The surface this nanobody covered on the YtzH-like family protein from Bacillaceae was mostly helical. Two stretches, far apart in sequence, formed it, and they presented several glutamates among other polar side chains and a little exposed valine. Every structure here, like every effect on binding, was computed rather than measured.

Target sequence: MPINEKHKLSLLVDILKNQVEQQYMTTDEYDQISRLTSSLLHEGNLDQTLKQTFTSIQEQHYGNAHHFNQNDVEHWVETIQQYQSNDNNS

Starting nanobody: QVQLQESGGGLVQAGGSLRLSCAASGIILGIANAAWYRQTPGKQRERIAIIWRDGYTGYVDSVKGRFTISRDDAKNTMYLQMNSLIPEDTAVYYCNLGRAGYSGIERFWGRGTQVTVSS

Modelled complex:
Amino acid sequence: MPINEKHKLSLLVDILKNQVEQQYMTTDEYDQISRLTSSLLHEGNLDQTLKQTFTSIQEQHYGNAHHFNQNDVEHWVETIQQYQSNDNNS
Amino acid sequence: QVQLQESGGGLVQAGGSLRLSCAASGIILGIANAAWYRQTPGKQRERIAIIWRDGYTGYVDSVKGRFTISRDDAKNTMYLQMNSLIPEDTAVYYCNLGRAGYSGIERFWGRGTQVTVSS
């Protein structure tokens, strides 16, 4: 993964972790997640697991204003972090 | 199979401290999110502290500054240090692991340990 996209991914993970920890999300954070996932989805050659994860985030964003399912958010974070662990070691 | 066993609960005076332990078998703590939950009768179980796979920790406001979650990977054990306890901390405390599964987060739960804080 390119370095710029690694930074975007880390930022996305930080925001999602905060939502899990605090059990709420501001409108700005909610919108920032949408913008970050849209930017990351424009990356060519995106890993399929990440593509599925970002697509799931986008789908829930459009279908449920300002309310992500807490279990889904934790699942998204864990999935991304498994990828980050493997990508760094490859 | 995955087994989680809490210990360290009991009766303590307000202002006191307790340290909870969660020993895991059948799973490595470092490959999952680990968390402490608590539940009082008639209420939903709530997550109060989490330690992520990368070691980053988070807390709900009601325990921030008083409780500390930690993980000892060599012992495959998670801890919750609870300081400055108040009667409102009285609850059954559960350890939980969350791991990414095929269609969502897989959760593994301990049996729970009672903490009672007397005024």
């Amino acid at each position: 993964m390119p370095i710029n996209e690694k930074h975007k991914l880390s930022l996305l993970v930080d925001i999602l972790k905060n939502q899990v920890e605090q059990q709420y999300m501001t409108t700005d954070e909610y919108d920032q997640i949408s913008r970050l996932t849209s930017s990351l989805l424009h990356e060519g050659n995106l890993d399929q697991t990440l593509k599925q994860t970002f697509t799931s985030i986008q789908e829930q964003h459009y279908g449920n204003a300002h309310h992500f399912n807490q279990n889904d958010v934790e699942h998204w974070v864990e999935t991304i972090q498994q990828y980050q662990s493997n990508d760094n070691n490859s | 199979q995955v087994q989680l066993q809490e210990s360290g609960g009991g009766l303590v005076q307000a202002g006191g401290s307790l340290r909870l332990s969660c020993a895991a078998s059948g799973i490595i703590l470092g490959i999952a999110n680990a968390a402490w939950y608590r539940q009082t009768p008639g209420k939903q179980r709530e997550r109060i502290a989490i330690i992520w796979r990368d070691g980053y920790t988070g807390y709900v406001d009601s325990v921030k500054g008083r409780f500390t979650i930690s993980r000892d990977d060599a012992k495959n054990t998670m801890y919750l240090q609870m300081n400055s306890l108040i009667p409102e901390d009285t609850a059954v405390y559960y350890c939980n692991l969350g791991r990414a599964g095929y269609s969502g987060i897989e959760r593994f739960w301990g049996r729970g340990t009672q903490v009672t804080v007397s005024s």

Residues are numbered sequentially along each chain, without an antibody numbering scheme. The starting design laid CDR2 across target K17, V20 and E21 and over to Q81, while CDR3 followed target N71 through E78. Binder N33 in CDR1 and framework R47 both reached target E74.

The first round combined G58->D in CDR2 with R99->I, G101->S and R107->F in CDR3. Binder G58 and R99 had only grazed target E21 and E78, respectively. The G101 backbone had hydrogen-bonded to target H75, and R107 had hydrogen-bonded to N71 and formed a salt bridge with E74. The set was predicted to diminish binding sharply, and no reliable pose emerged. Stripping positive charge from a binder facing glutamates was a plausible cause, though no single swap could be blamed.

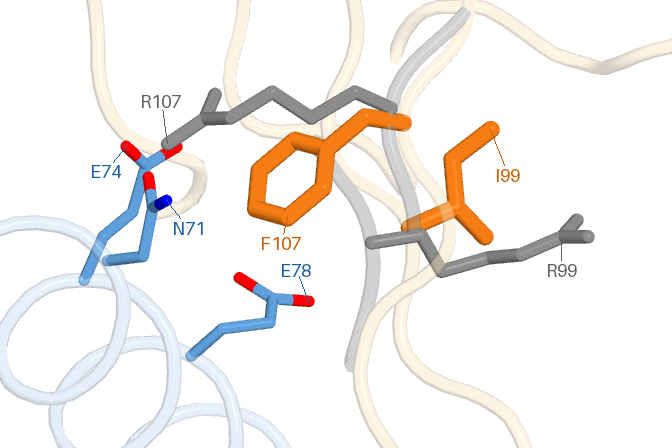
R107->F and R99->I overlaid on the earlier pose near target N71, E74 and E78, with old side chains gray, new ones orange and target residues blue. Here and below, any dashes link polar atoms that lie close in one sampled model; the text goes by what most predictions agree on, which may be fewer bonds.

Next came W52->F, D54->N and Y59->E in CDR2, with I105->L in CDR3. Binder W52 had lain against target K17, V20 and V77 and hydrogen-bonded to E21, while D54 had paired with K17 and hydrogen-bonded to Q81. The Y59 backbone had bonded to target Q22, and I105 had rested on N71, E74 and H75. This variant was a far poorer predicted binder. It could not be placed with confidence, so the cause stayed unresolved.

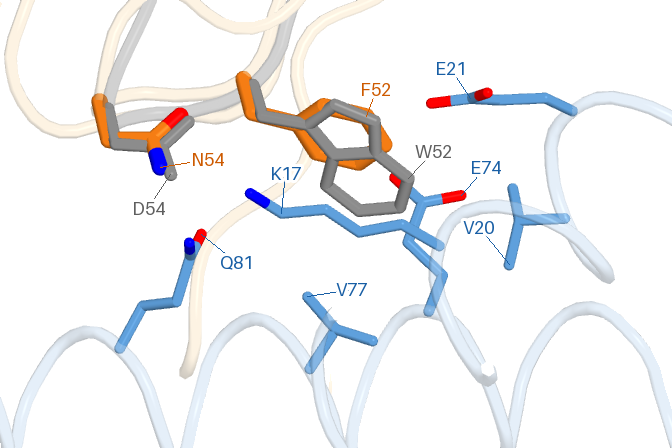
W52->F and D54->N overlaid on the earlier pose, with target K17, V20, E21, V77 and Q81.

W52->Y then changed only the tryptophan that bridged the two target stretches. It was expected to reduce affinity greatly and gave no dependable pose. Tyrosine is also aromatic and can donate a hydrogen bond, but its smaller ring probably could not cover target V20 and V77 while reaching E21 as the indole had.

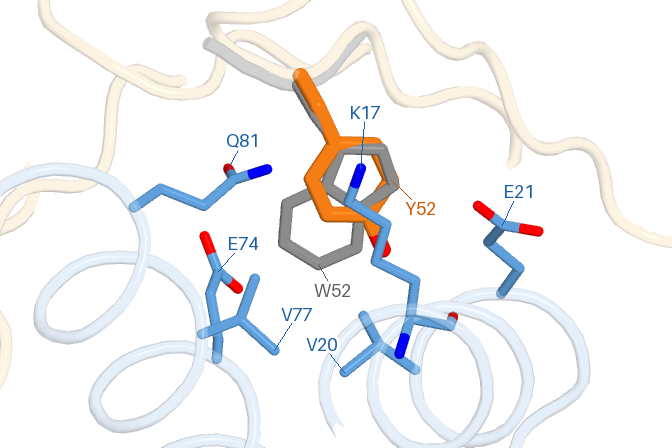
W52->Y overlaid on the earlier pose among target K17, V20, E21 and V77.

G101->H added a side chain where the binder had met target H75 through its backbone. The result was a poorer predicted binder. That backbone bond survived and binder N33 gained a hydrogen bond to target E78, but binder R47 lost its packing on V20, and I105 came off N71. The extra bulk may have shifted how the nanobody sat.

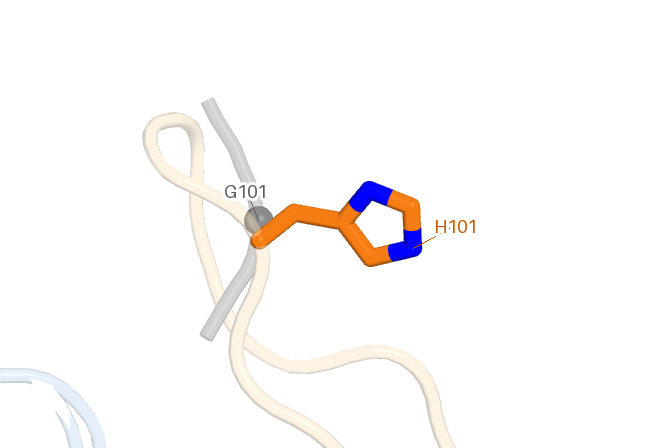
G101->H, with no target residue near enough to be drawn.

I105->V shortened the CDR3 side chain lying along target N71, E74 and H75. This was predicted to diminish binding severely, and the complex had no convincing arrangement. Valine is only one carbon smaller, so the full reach of isoleucine apparently mattered.

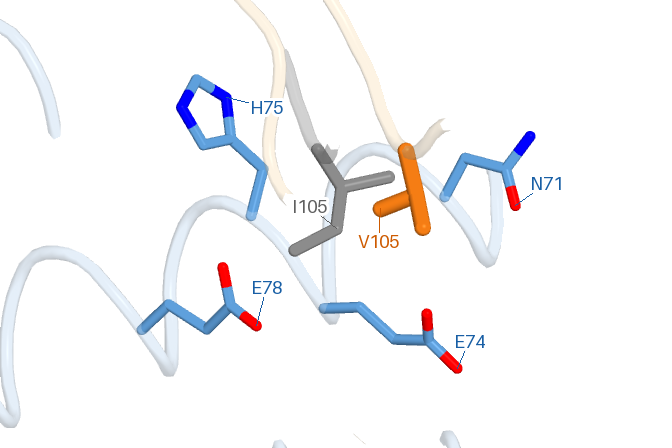
I105->V beside target N71, E74, H75 and E78.

N33->V, in CDR1, replaced an amide that had hydrogen-bonded to target E74. It was expected to enhance affinity, and the variant became the working design. The valine nestled against target E74 and E78, and binder W52 also settled onto E74, although Y59 lost its bond to Q22. Glutamate has a nonpolar stem beneath its charge, and covering those stems may have been worth more than the hydrogen bond.

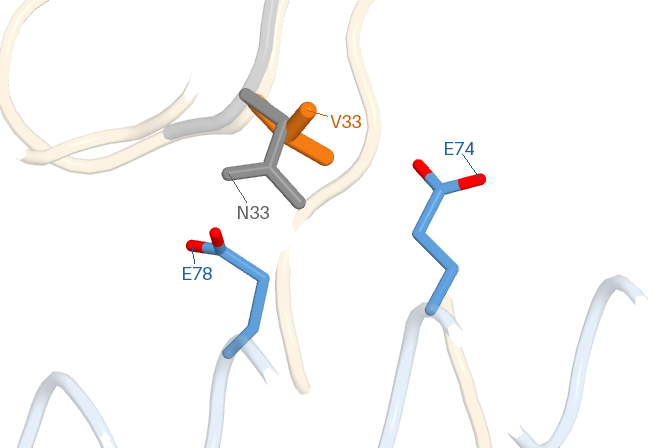
N33->V with target E74 and E78.

On that background, G104->N altered a CDR3 glycine that had scarcely met target H75. The swap was predicted to boost binding and was kept. The N104 backbone hydrogen-bonded to H75. Target E21 lost its bond to binder W52 but gained one to the Y59 backbone, plus a salt bridge with binder K64. Since the new bond at 104 used the main chain, the asparagine perhaps helped by settling the loop.

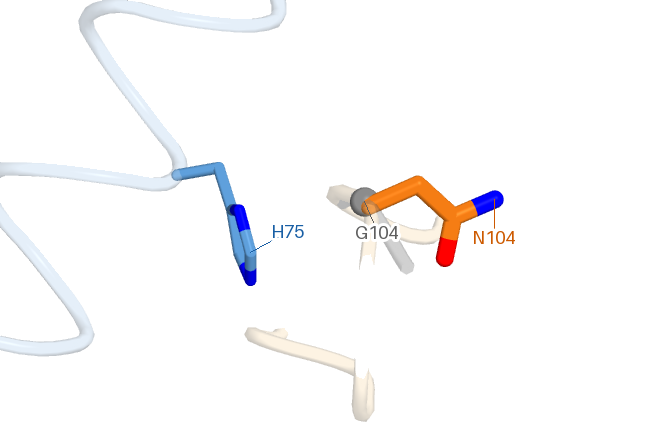
G104->N with target H75.

The following round joined V33->A, D54->K, Y102->L and R107->P. Binder V33 had leaned on target E78 and Y102 had brushed H75, while D54 and R107 had held their salt bridges to K17 and E74. Together the swaps were expected to reduce affinity drastically, leaving no trustworthy pose. A lysine facing target K17 and a proline unable to pair with E74 were both suspects.

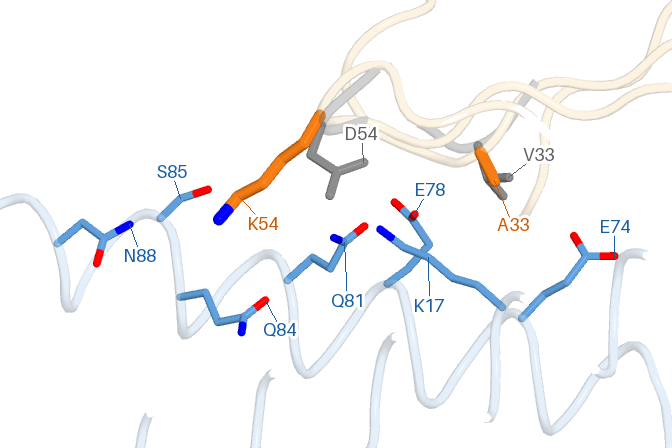
D54->K and V33->A overlaid on the earlier pose, with target K17, E74, E78 and Q81.

V33->M, R53->N, Y56->I and Y102->K were then tried together. Binder V33 and Y102 had lain by target E78 and H75, while in CDR2 R53 now rested on Q81 and Q82, and Y56 on K17. The variant was a much poorer predicted binder. M33 covered target E74 and E78 and made a backbone bond to E78, N53 bonded to Q81, and K102 stayed marginal. I56 hardly reached K17, binder W52 left E74, and target E21 traded binder Y59 and K64 for W52. These mixed changes did not clearly explain so large a drop.

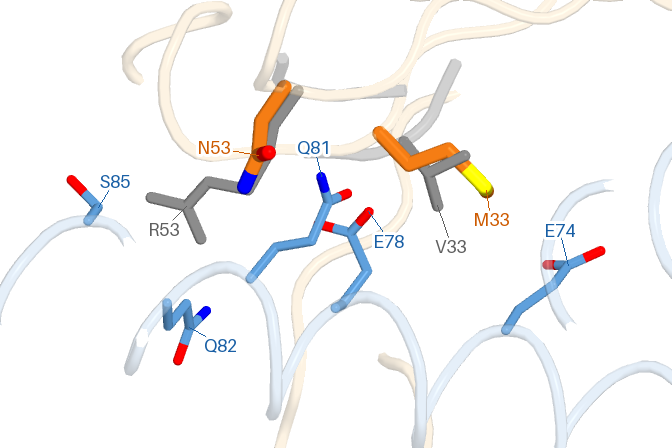
R53->N and V33->M with target E74, E78, Q81 and Q82.

V33->N restored the original residue in place of the valine against target E78. It was predicted to diminish binding. The asparagine regained its hydrogen bond to E74 and touched both glutamates, while target E21 again exchanged binder Y59 and K64 for W52. Valine had now been favored on two backgrounds, suggesting that this spot preferred a compact nonpolar group.

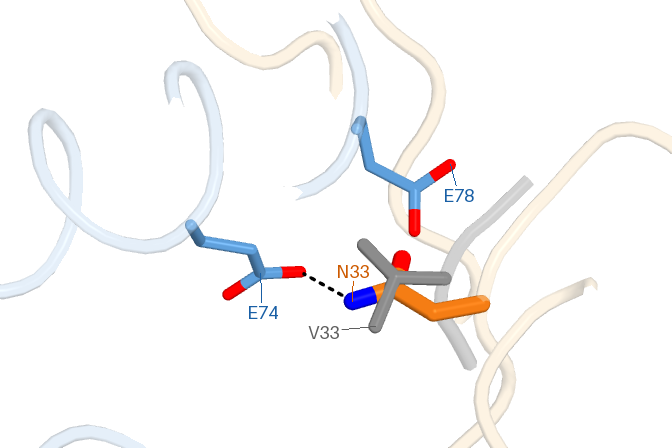
V33->N with target E74 and E78.

Another round made A32->E, Y56->F, Y59->T and R107->N. Binder A32, in CDR1, had skimmed target E78, Y56 had rested on K17, the Y59 backbone had bonded to E21, and R107 had held N71 and E74. The combination was expected to reduce affinity steeply and yielded no credible pose. Adding an acid near E78 while removing the arginine from E74 probably worsened the charge match, though neither effect was isolated.

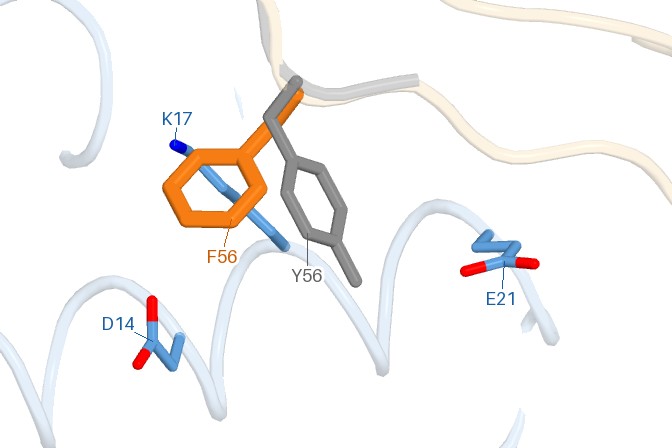
Y56->F overlaid on the earlier pose near target D14, K17 and E21.

R53->H replaced the long side chain lying over target Q81 and Q82. It gave a far poorer predicted binder. The histidine hydrogen-bonded to target E78 but left both glutamines, and binder Y56 lost its hold on K17. A rigid, largely neutral ring may have fitted CDR2 poorly here.

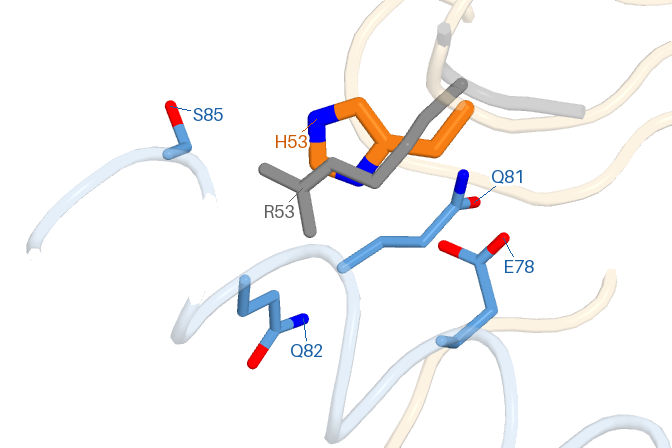
R53->H with target E78, Q81, Q82 and S85.

Y56->K exchanged the aromatic ring against target K17 for a flexible, positive side chain. This was predicted to boost binding, and it entered the working design. K56 formed a salt bridge with target E21, which regained its bond to binder W52 and released Y59 and K64. W52 also slipped off E74. Charge pairing with E21 seemed the likeliest source of the gain.

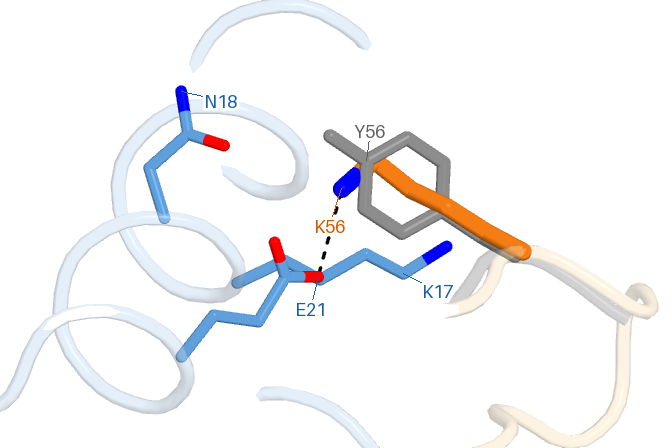
Y56->K with target K17, N18 and E21.

With that lysine in place, R53->H was repeated, again removing the arginine from target Q81 and Q82. It was expected to reduce affinity, though by less than before. H53 bonded to and rested on target E78, while binder D54 gained packing on Q81 and K56 on K17. The added contacts did not account for the loss, but bonding to E78 was evidently not enough.

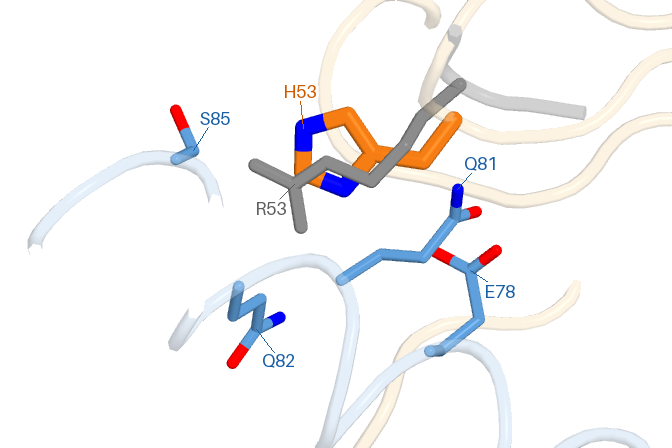
R53->H in the K56 design, with target E78, Q81, Q82 and S85.

R53->S and T57->R in CDR2 came next, along with Y102->R and N104->Q in CDR3. Binder R53 had covered target Q81 and Q82. The others had been peripheral, with T57 near target E21, Y102 near target Q52 and H75, and N104 by now only grazing H75. The variant was a better predicted binder and became the working design. S53 bonded to target E78 through both backbone and side chain, and also to Q81, while the other new residues stayed peripheral. Binder W52 returned to E74, K56 leaned on K17, and D54 traded its bond to Q81 for packing. The close-fitting serine or the added positive charge could have helped, but the credit belonged to the set.

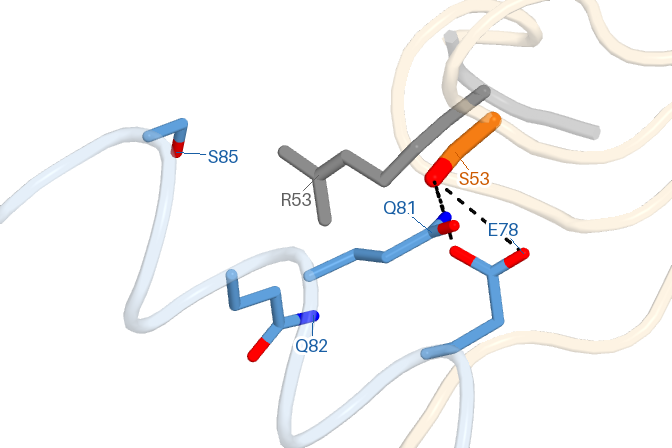
R53->S with target E78, Q81, Q82 and S85.

D54->N neutralized the binder aspartate that paired with target K17 and rested on Q81. It was predicted to diminish binding heavily, and no reliable pose remained. Because the two side chains are nearly the same shape, the lost charge was the probable reason.

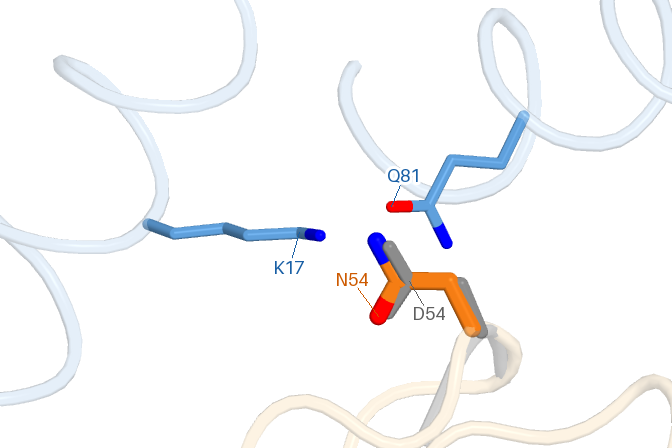
D54->N overlaid on the earlier pose, with target K17 and Q81.

V33->I enlarged the side chain against target E74 and E78 by one carbon. It was expected to reduce affinity. I33 kept both contacts and binder Q104 gained a backbone bond to H75, but S53 lost its backbone bond to E78, binder A100 came off E78, and I105 left N71. The larger group may have wedged its neighbors away.

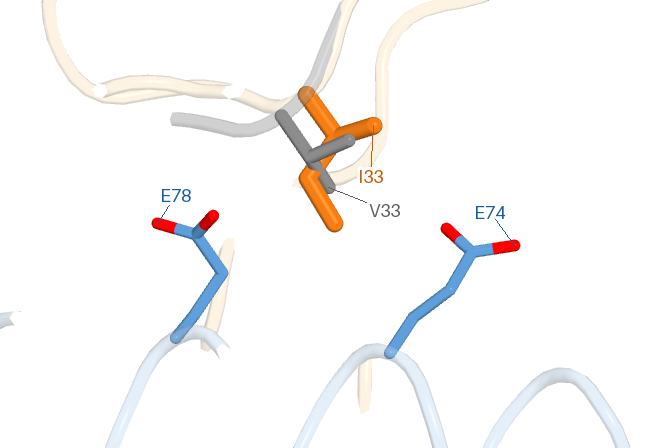
V33->I with target E74 and E78.

R107->V put a short hydrocarbon in place of the arginine holding target N71 and E74. The variant was a far poorer predicted binder, with no dependable pose. Valine could supply neither the hydrogen bond nor the charge, which likely explained the drop.

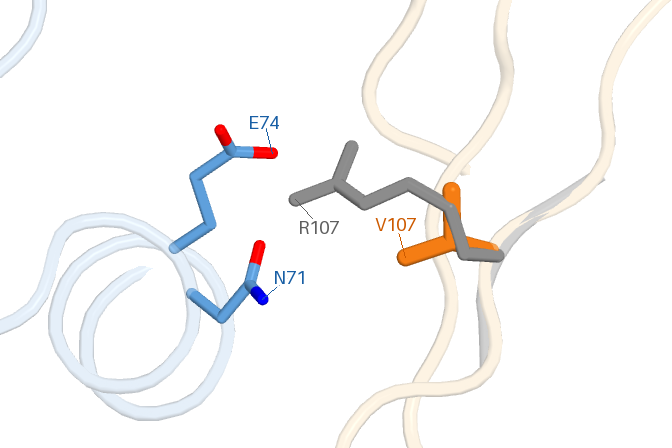
R107->V overlaid on the earlier pose, with target N71 and E74.

R107->W offered a large aromatic ring to the same target pair, N71 and E74. This was predicted to diminish binding sharply and also gave no convincing pose. Bulk and a neutral hydrogen-bond donor apparently could not stand in for arginine.

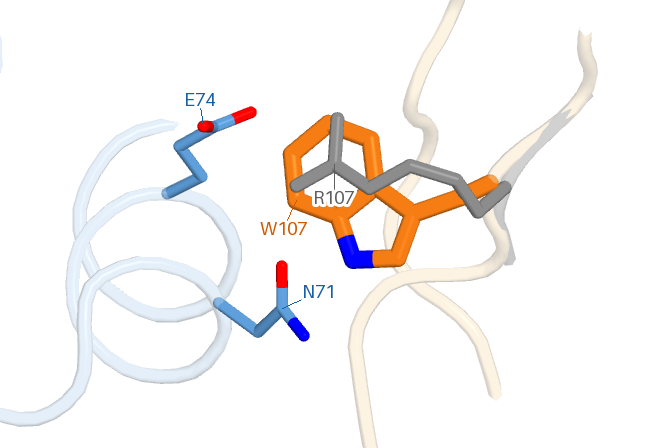
R107->W overlaid on the earlier pose, with target N71 and E74.

The best design overall was therefore the working design carrying N33->V, R53->S, Y56->K, T57->R, Y102->R and G104->Q relative to the start. It was a far better predicted binder than the original, with a confidently modelled interface.

Final nanobody: QVQLQESGGGLVQAGGSLRLSCAASGIILGIAVAAWYRQTPGKQRERIAIIWSDGKRGYVDSVKGRFTISRDDAKNTMYLQMNSLIPEDTAVYYCNLGRAGRSQIERFWGRGTQVTVSS

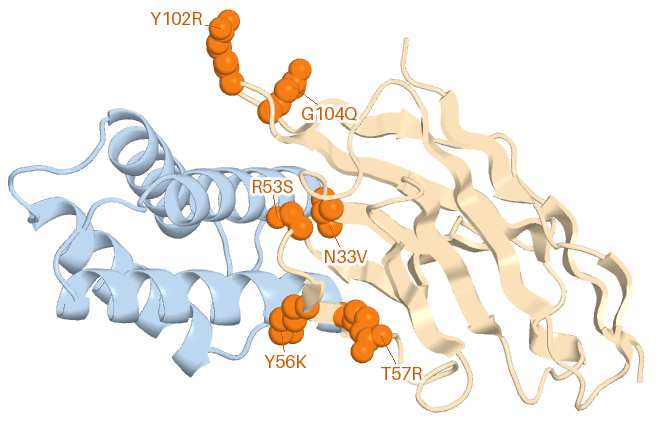
The final complex, with the target pale blue, the binder pale orange and the side chains that differ from the start as orange spheres.

The predictions favored a binder that answered this target's charges residue by residue: R107 for target E74 and N71, K56 for E21, and a negative D54 for K17. Framework R47 also paired with E74, though it was never varied. Among the nonpolar contacts, size mattered. The models preferred the broad ring of W52 over target K17, V20 and V77, the full length of I105 along N71, E74 and H75, and a compact V33 against E74 and E78. Glycine suited binder position 101 beside target H75, and serine sat well at 53 against E78 and Q81, although it was only tested with other swaps. They disfavored neutralizing 54 or 107, shrinking 52 or 105, placing histidine at 53 or 101, and making 33 polar or larger than valine.